Substitutions in a minibinder against a Staphylococcus ComF family protein

The target was a ComF family protein from Staphylococcus, or possibly one domain of it. Its binding site spanned helices and loops, mixing hydrophobic side chains with many basic and polar ones.

Target sequence: MRCHYCMKTYDEEVGIRSLFLKPKIVCISCDEAIQACRFNKEGRCPYCLGAYTSGYCRNCDHLNLSTQPFERINAIFHYQGFIKTLFHQYKFLQDVALAEIFAYYIKIPAHDIDFIVPMPSSRENDIKRTFNPVKTILDFQKIAYVDCLKMNVRPKQYTLTPSERFKVQNPIYFEHDESVICLENKSILLIDDIYTTGHTAHCAADVLLQQKVRKLSMLTFAR

Starting binder sequence: MLEIKILEVDEGEKYWIAWIYATIGKVELEDFLALPKGISKEEAEKLAKKWLKENKEYYEDELN

A model of the two together, with the target as the first chain:
């Protein structure tokens, strides 16, 4: 067996227990480094999972929400250690092959979810980047999703056309694809790759709530 | 060396949108902050700058 990350060879034993588990795709050293980053909710903000001290969450304070649009926010990994290294290589060095490793370790919940909506990537339409990190992982898992959110970027010119002005006023927008799926009264899972300040996620939540969804939950791969 | 700037603060429908541009070497990140509209544009700019100063480490982590 060859590790899909470090390329070192390793032995994979086949036994009765291994018949009920997925075959490994990385060596034990890489596997242990990934598992060490599993998210632990203990002592974290009950809403956004951020740093939390004596009932105070700075991230939530900065969001200044009148209501909390997500019924639940879950995270798979802490954005640290080897997970941070993998995401840097995947997103910023454009090593798309790493999606296979993420797809192996990430389990997307299906219970009480009607549709999965991936977070759009600002670089998805950029000449420098041609993939969406969330969609690519979902494609590896063969998980269906509704590609209904788009993200605008700020034009650099000082004077904006009416179309450009609308885009800078609406950094995330809803766009039907040709399949015409209605989200009204549906349970939606929004998926993002890295949750940081929560501003982008909550802008997306506002757009989805305008579609009159029944409830909205969020999963982030790293936090 | 990490460089972060607010490219512009635009008036959105529900928020002030502070557009962020961050770089380390050749690695680039485009982001935005959504700030409450009950304040002036100048106040939103100050909040965005304060947030960036307090969260500089996040952008270093994203880009490193």
């Amino acid at each position: 067996m060859r590790c899909h990350y470090c390329m070192k060879t390793y032995d994979e034993e086949v036994g009765i227990r291994s018949l009920f588990l997925k075959p490994k795709i990385v060596c034990i050293s890489c596997d242990e480094a990934i598992q060490a980053c599993r998210f632990n909710k203990e002592g974290r903000c009950p809403y956004c999972l951020g740093a939390y001290t004596s009932g105070y969450c700075r991230n939530c304070d900065h969001l200044n929400l009148s209501t909390q649009p997500f019924e639940r926010i879950n995270a798979i990994f802490h954005y640290q250690g080897f997970i941070k290294t993998l995401f840097h290589q995947y997103k910023f060095l454009q090593d798309v092959a790493l999606a296979e490793i993420f797809a192996y370790y990430i389990k997307i919940p299906a219970h009480d979810i009607d549709f999965i909506v991936p977070m759009p990537s600002s670089r998805e339409n950029d000449i420098k980047r041609t993939f969406n990190p969330v969609k690519t992982i979902l494609d590896f898992q063969k998980i269906a999703y509704v590609d209904c959110l788009k993200m605008n970027v700020r034009p650099k010119q000082y004077t904006l056309t009416p179309s450009e002005r609308f885009k800078v006023q609406n950094p995330i927008y809803f766009e039907h694809d040709e399949s015409v799926i209605c989200l009204e009264n549906k349970s939606i899972l929004l998926i993002d790759d890295i949750y940081t300040t929560g501003h982008t996620a909550h802008c997306a939540a506002d757009v989805l709530l305008q579609q009159k969804v029944r409830k909205l939950s969020m999963l982030t791969f790293a936090r | 060396m990490l460089e972060i700037k607010i490219l512009e603060v635009d008036e959105g429908e529900k928020y002030w949108i502070a557009w962020i541009y961050a770089t380390i070497g050749k690695v680039e990140l485009e982001d935005f902050l959504a700030l409450p509209k009950g304040i002036s544009k100048e106040e939103a700019e100050k909040l965005a700058k304060k947030w960036l100063k307090e969260n500089k480490e996040y952008y270093e982590d994203e880009l490193n």

The 64-residue binder met the site with three strands and a helix. All structures and effects on binding described here were computed rather than measured. Each variant was compared with the parent sequence, meaning the best design up to that point.

The first substitution was L29F, in the binder's third strand, where Leu29 had no consistent contact with the target. Its predicted effect on affinity was beneficial. The binder shifted, and Phe29 lay against target Lys91, Phe92 and Thr130, suggesting that the larger ring reached surface that leucine could not. L29F entered the parent sequence.

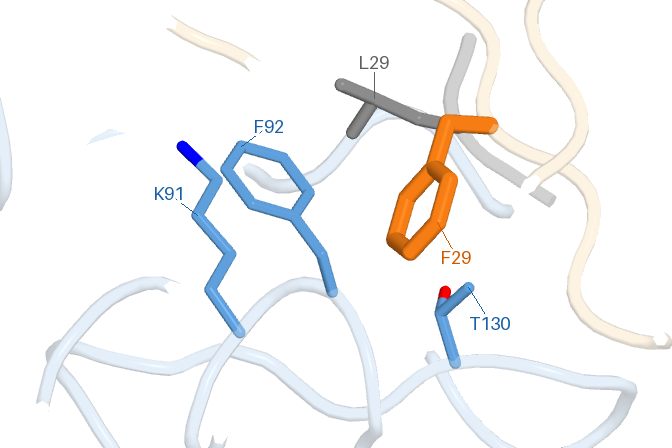
L29F with target Lys91, Phe92 and Thr130, the old binder overlaid on the new pose; in close-ups the old side chain is gray, the new one orange and target residues blue. The close-ups each come from a single predicted structure, whose polar contacts are dashed; the description keeps to bonds found in a majority of the models.

G12N and E62R came together. Loop residue Gly12 had grazed target Gln169, while Glu62, in the helix, had touched target Gly81 and formed a salt bridge with Lys84. With both made, binding was predicted to be far poorer. The variant could not be placed reliably on the target. Reversing a charge beside Lys84 may have been costly, as may losing glycine's flexibility, but the two were not separated. Neither was kept.

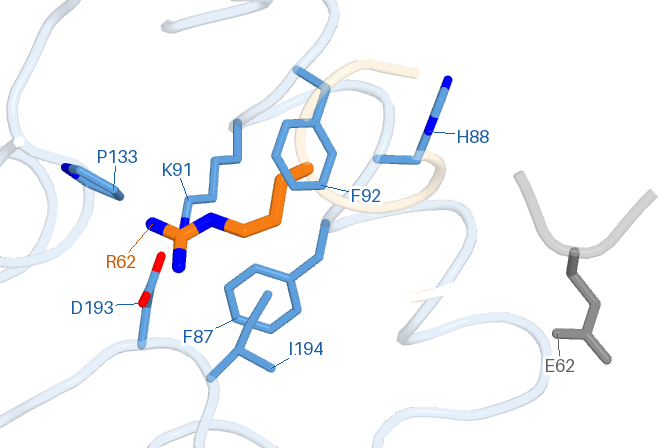
E62R overlaid on the earlier pose, with target residues including His88, Lys91, Phe92 and Ile194.

D31E lengthened a third-strand side chain that had no regular partner on the target. The modelled binder held the target less firmly, and the substitution was dropped. Glu31 gained a salt bridge with target Lys91, but binder Lys37 came near the like charge of target Lys167, and contacts with target Val153 and Thr85 disappeared. These costs may have outweighed the new ion pair.

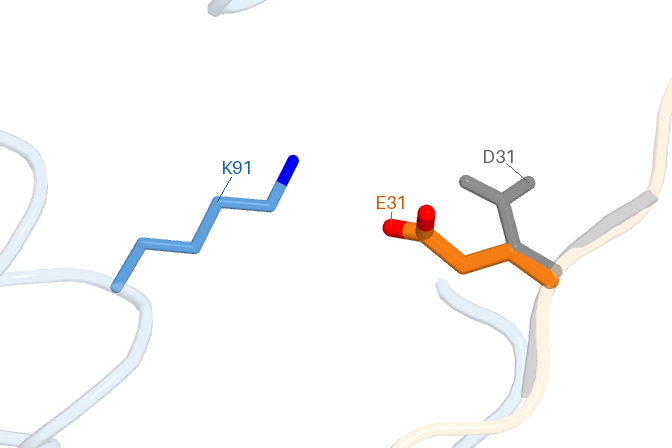
D31E with target Lys91.

D10A replaced a first-strand aspartate that had formed a salt bridge with target Arg154 and rested against Val168. The expected effect on affinity was strongly detrimental. Ala10 only brushed Val168, and binder Trp19 lost contact with target Val153. The carboxylate had probably anchored this edge of the interface, so Asp10 stayed.

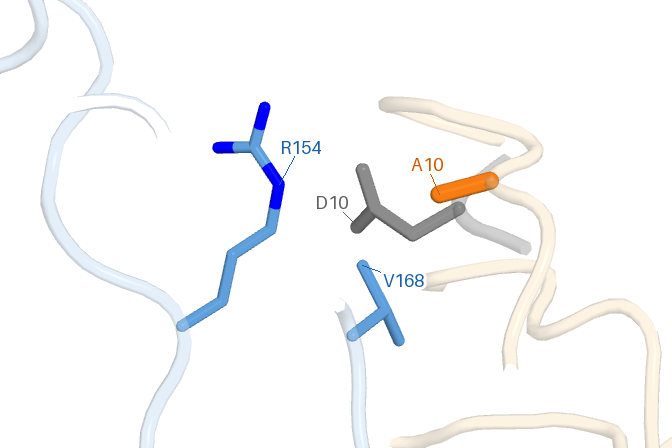
D10A with target Arg154 and Val168.

The next variant combined A34M and E62I. Ala34, in the third strand, had offered only a backbone hydrogen bond to target His199, and Glu62 had lain by target Gly81 and Lys84. Binding was predicted to be far better. In a shifted pose, Met34 kept the hydrogen bond and added side-chain contact with target His199, His202 and Cys203. Ile62 nestled among target Tyr79, Phe92, Ile194 and Thr196, its backbone hydrogen bonding to Tyr79. Burying more nonpolar surface plausibly helped, though neither substitution could be credited alone. Both joined the parent sequence.

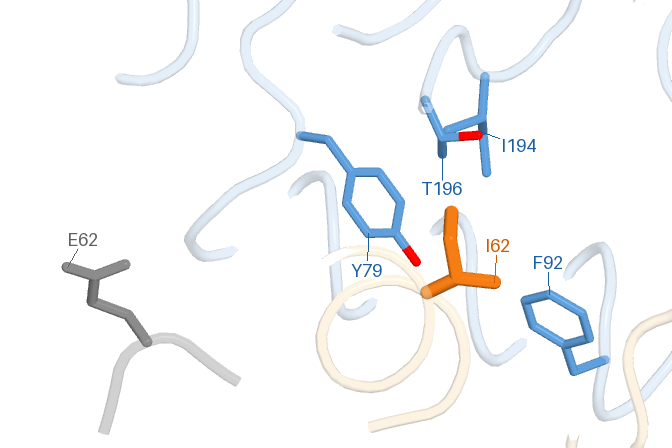
E62I with target Tyr79, Phe92, Ile194 and Thr196, the old binder overlaid on the new pose.

V27D put a charge in the third strand, where Val27 had leaned on target Phe92. In the model, the binder held the target much less firmly. Asp27 scarcely reached Phe92, and a new salt bridge between binder Glu28 and target Lys156 did not compensate. A carboxylate gives up water reluctantly and was probably a poor neighbor for the aromatic face. Val27 was retained.

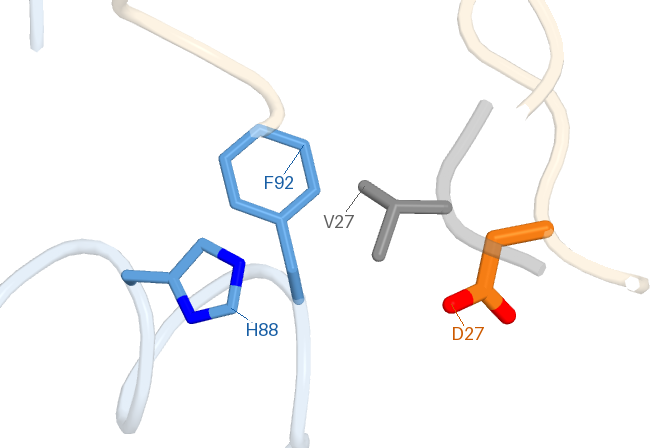
V27D with target His88 and Phe92.

I17A shortened a second-strand residue that had sat against target Pro171. The computed effect on affinity was strongly detrimental. Ala17 still touched Pro171, but binder Asp10 and Trp19 both lost target Val168, and Trp19 also lost Val153. Isoleucine's bulk seemed to support its neighbors as well as meet the target, and it stayed.

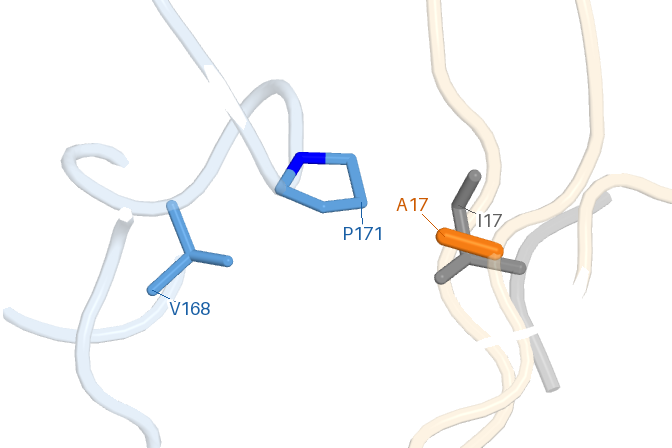
I17A with target Val168 and Pro171.

E8G was paired with W51F. Glu8, in the first strand, had touched target Arg154, and Trp51, in the helix, had met target His62 and Thr197. With this pair, binding was expected to be better. Gly8 hardly reached Arg154, Phe51 kept the tryptophan's partners, and binder Asn55 gained contact with His62. The smaller ring may have let the helix settle closer, but the contacts did not show which substitution mattered. Both were carried forward.

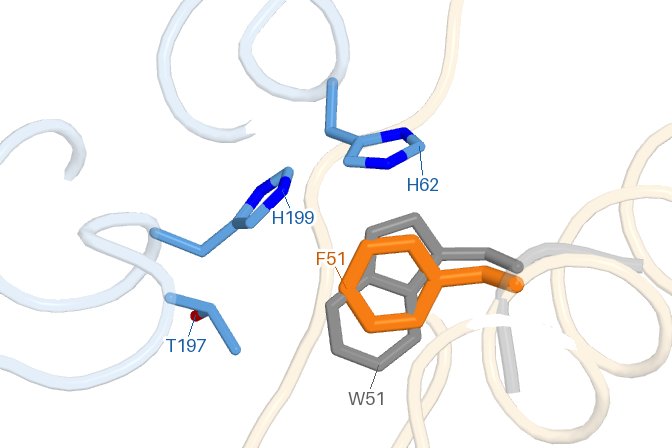
W51F with target His62, Thr197 and His199.

Y15N and F51Y followed. Loop residue Tyr15 had only skimmed target Asp206, while Phe51 had rested on target His62 and Thr197. The binder was predicted to hold the target less firmly. Asn15 made no lasting contact, and Tyr51 kept the same partners, but binder Asn55 lost its hold on target Arg58 and His62. The added hydroxyl might have disturbed the helix's fit, although Y15N could equally have been responsible. The pair was discarded.

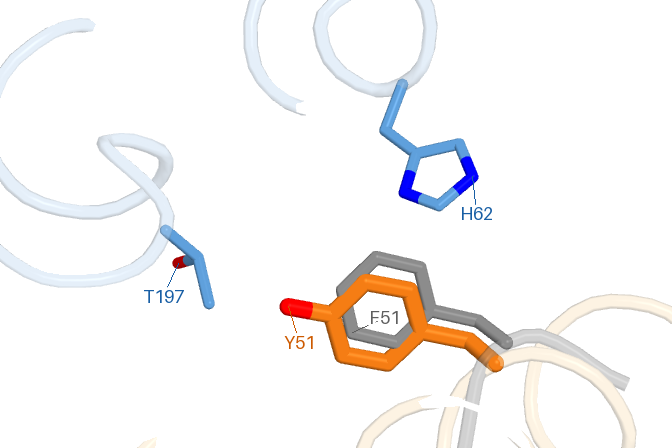
F51Y with target His62 and Thr197.

Y21D exchanged a second-strand ring, which had lain along target Lys156, for an acid. No real effect on affinity was expected. Asp21 made only marginal contact with the lysine and formed no salt bridge, and binder Asn55 lost contact with target His62. The ring apparently contributed little, and the parent sequence was unchanged.

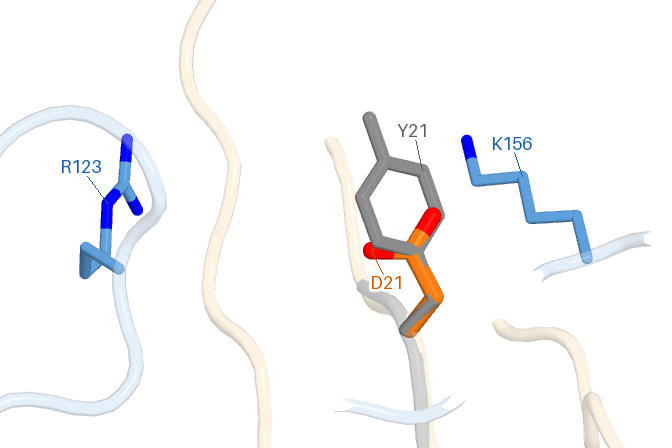
Y21D with target Arg123 and Lys156.

E57Q neutralized a helix residue that had formed a salt bridge with target Arg58. Predicted binding was comparable. Gln57 found no steady partner, so the ion pair seemed dispensable, perhaps because water competed for both charges. With nothing gained, Glu57 remained.

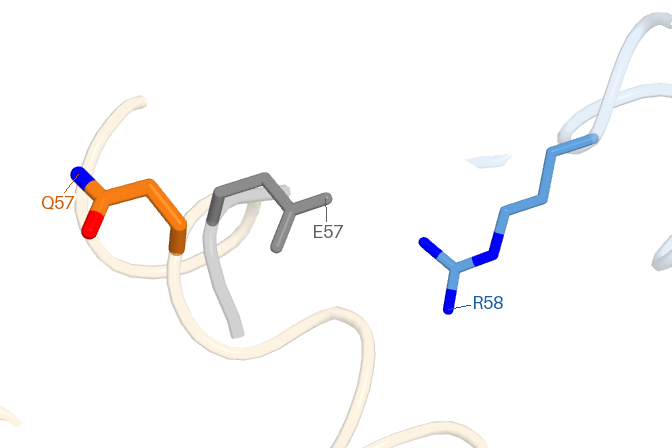
E57Q with target Arg58.

W19Q altered the second strand, where Trp19 had spread across target Asn152, Val153, Arg154, Val168 and Pro171 and hydrogen bonded to the Val168 backbone. The modelled binder held the target less firmly. Gln19 reached only Val153 and Arg154, bonding to the latter's backbone, and binder Phe32 lost target Ile172, Thr200 and Cys203. New hydrogen bonds evidently could not replace the broad indole surface, and Trp19 was kept.

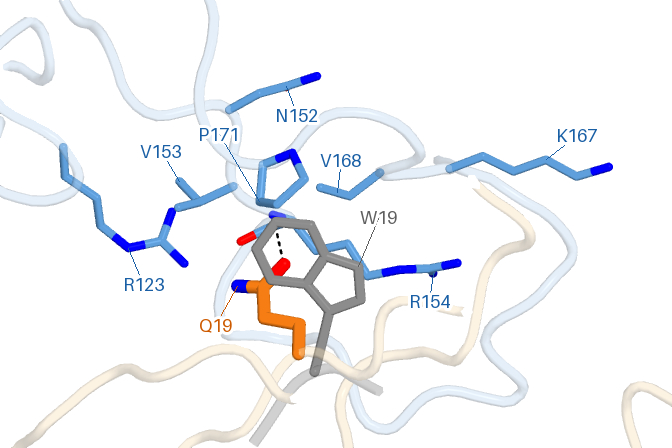
W19Q with target residues including Asn152, Val153, Arg154, Val168 and Pro171.

L63T lay near the end of the helix, where Leu63 had made a backbone hydrogen bond to target His88. Its predicted effect on affinity was strongly detrimental. Thr63 had no stable contact, the pose moved, and binder Val27 and Glu30 parted from target Phe92 and Ser122. A lost backbone bond alone does not explain a side-chain preference, but leucine favors helices more than threonine and may have kept this end in position. Leu63 stayed.

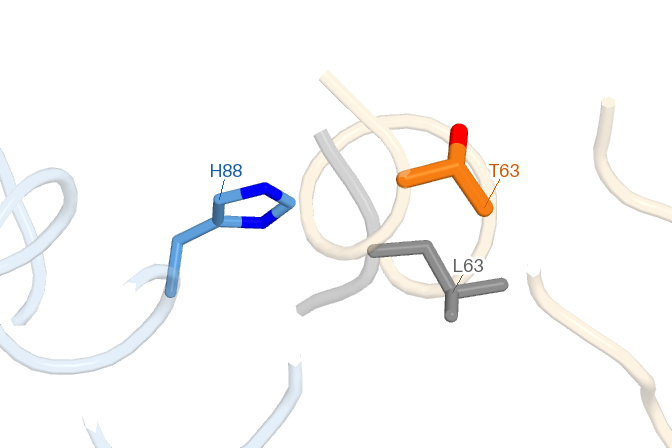
L63T with target His88.

F32L and Y58A were made together. Phe32, in the third strand, had covered target Pro171, Ile172, Thr200 and Cys203, and Tyr58, in the helix, had touched target Asn59, Thr196 and Thr197. Binding was expected to be comparable. Leu32 kept the same partners and added a backbone hydrogen bond to Thr200, while Ala58 lost contact, and binder Asp31 bonded to Thr197 and Thr200. Either neither ring was essential or gains offset losses. The pair was not adopted.

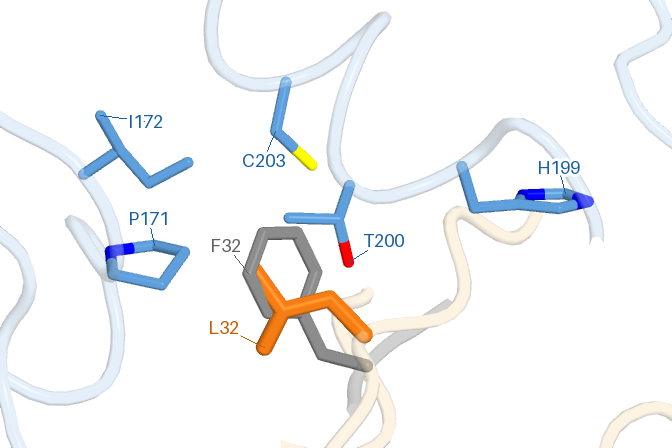
F32L with target Pro171, Ile172, His199, Thr200 and Cys203.

E11N changed a first-strand residue whose backbone had hydrogen bonded to target Gln169. In the prediction, the binder held the target about as firmly. Asn11 only just reached Gln169, suggesting that neither the bond nor the charge counted for much. The parent sequence kept Glu11.

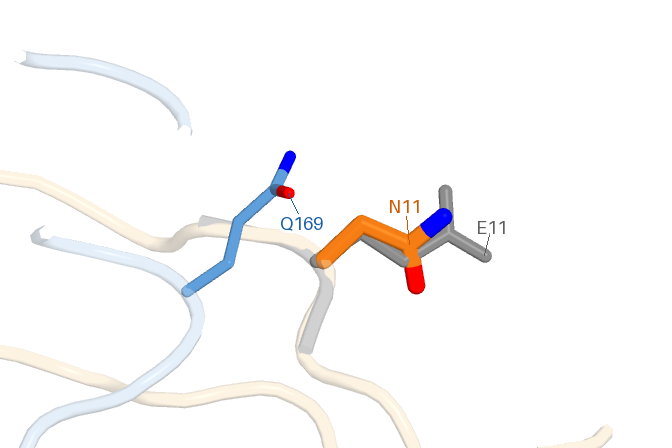
E11N with target Gln169.

F51S and L63N placed small polar side chains in the helix, where Phe51 had met target His62 and Thr197 and Leu63 had bonded through its backbone to target His88. The expected effect on affinity was strongly detrimental. Ser51 made no consistent contact, Asn63 merely grazed target Thr85, and the pose shifted, again separating binder Val27 and Glu30 from their partners. The resemblance to L63T suggested that losing leucine contributed, leaving the cost of F51S uncertain. Neither was kept.

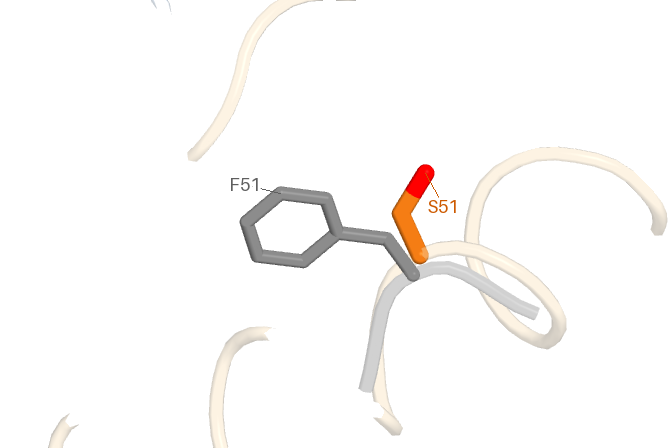
F51S, with the old binder overlaid on the new pose and no target residue near enough to draw.

The best design overall carried E8G, L29F, A34M, W51F and E62I. It was predicted to bind far better than the starting design, and its interface was modelled with confidence.

Final binder sequence: MLEIKILGVDEGEKYWIAWIYATIGKVEFEDFLMLPKGISKEEAEKLAKKFLKENKEYYEDILN

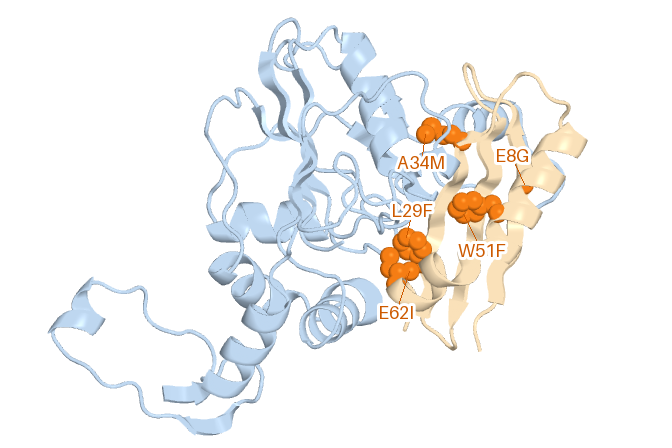
The final complex, with the target pale blue, the binder pale orange and side chains that differ from the start as orange spheres.

Against this target, the predictions favored nonpolar coverage of several patches. Around target Phe92, they favored binder Val27 and Phe29, with Ile62 extending to target Tyr79 and Ile194. Near target Val168 and Pro171, they favored the bulk of binder Ile17 and Trp19, beside an acid at position 10 to pair with target Arg154. Binder position 32 appeared to accept phenylalanine or leucine. Met34 against the target's His199 helix and Phe51 against target His62 belonged to the best design, although they, like Ile62 and Gly8, were introduced only in pairs. Leucine was preferred at binder position 63, whereas positions 11, 21 and 57 tolerated the substitutions tried.

The predictions disfavored an acid at binder position 27, alanine at 10 or 17, glutamine at 19, polar replacements at 63 and, less certainly, arginine at 62. Extra salt bridges were no guarantee of improvement, and the best computed binding came from covering hydrophobic surface while preserving the pairing of binder Asp10 with target Arg154.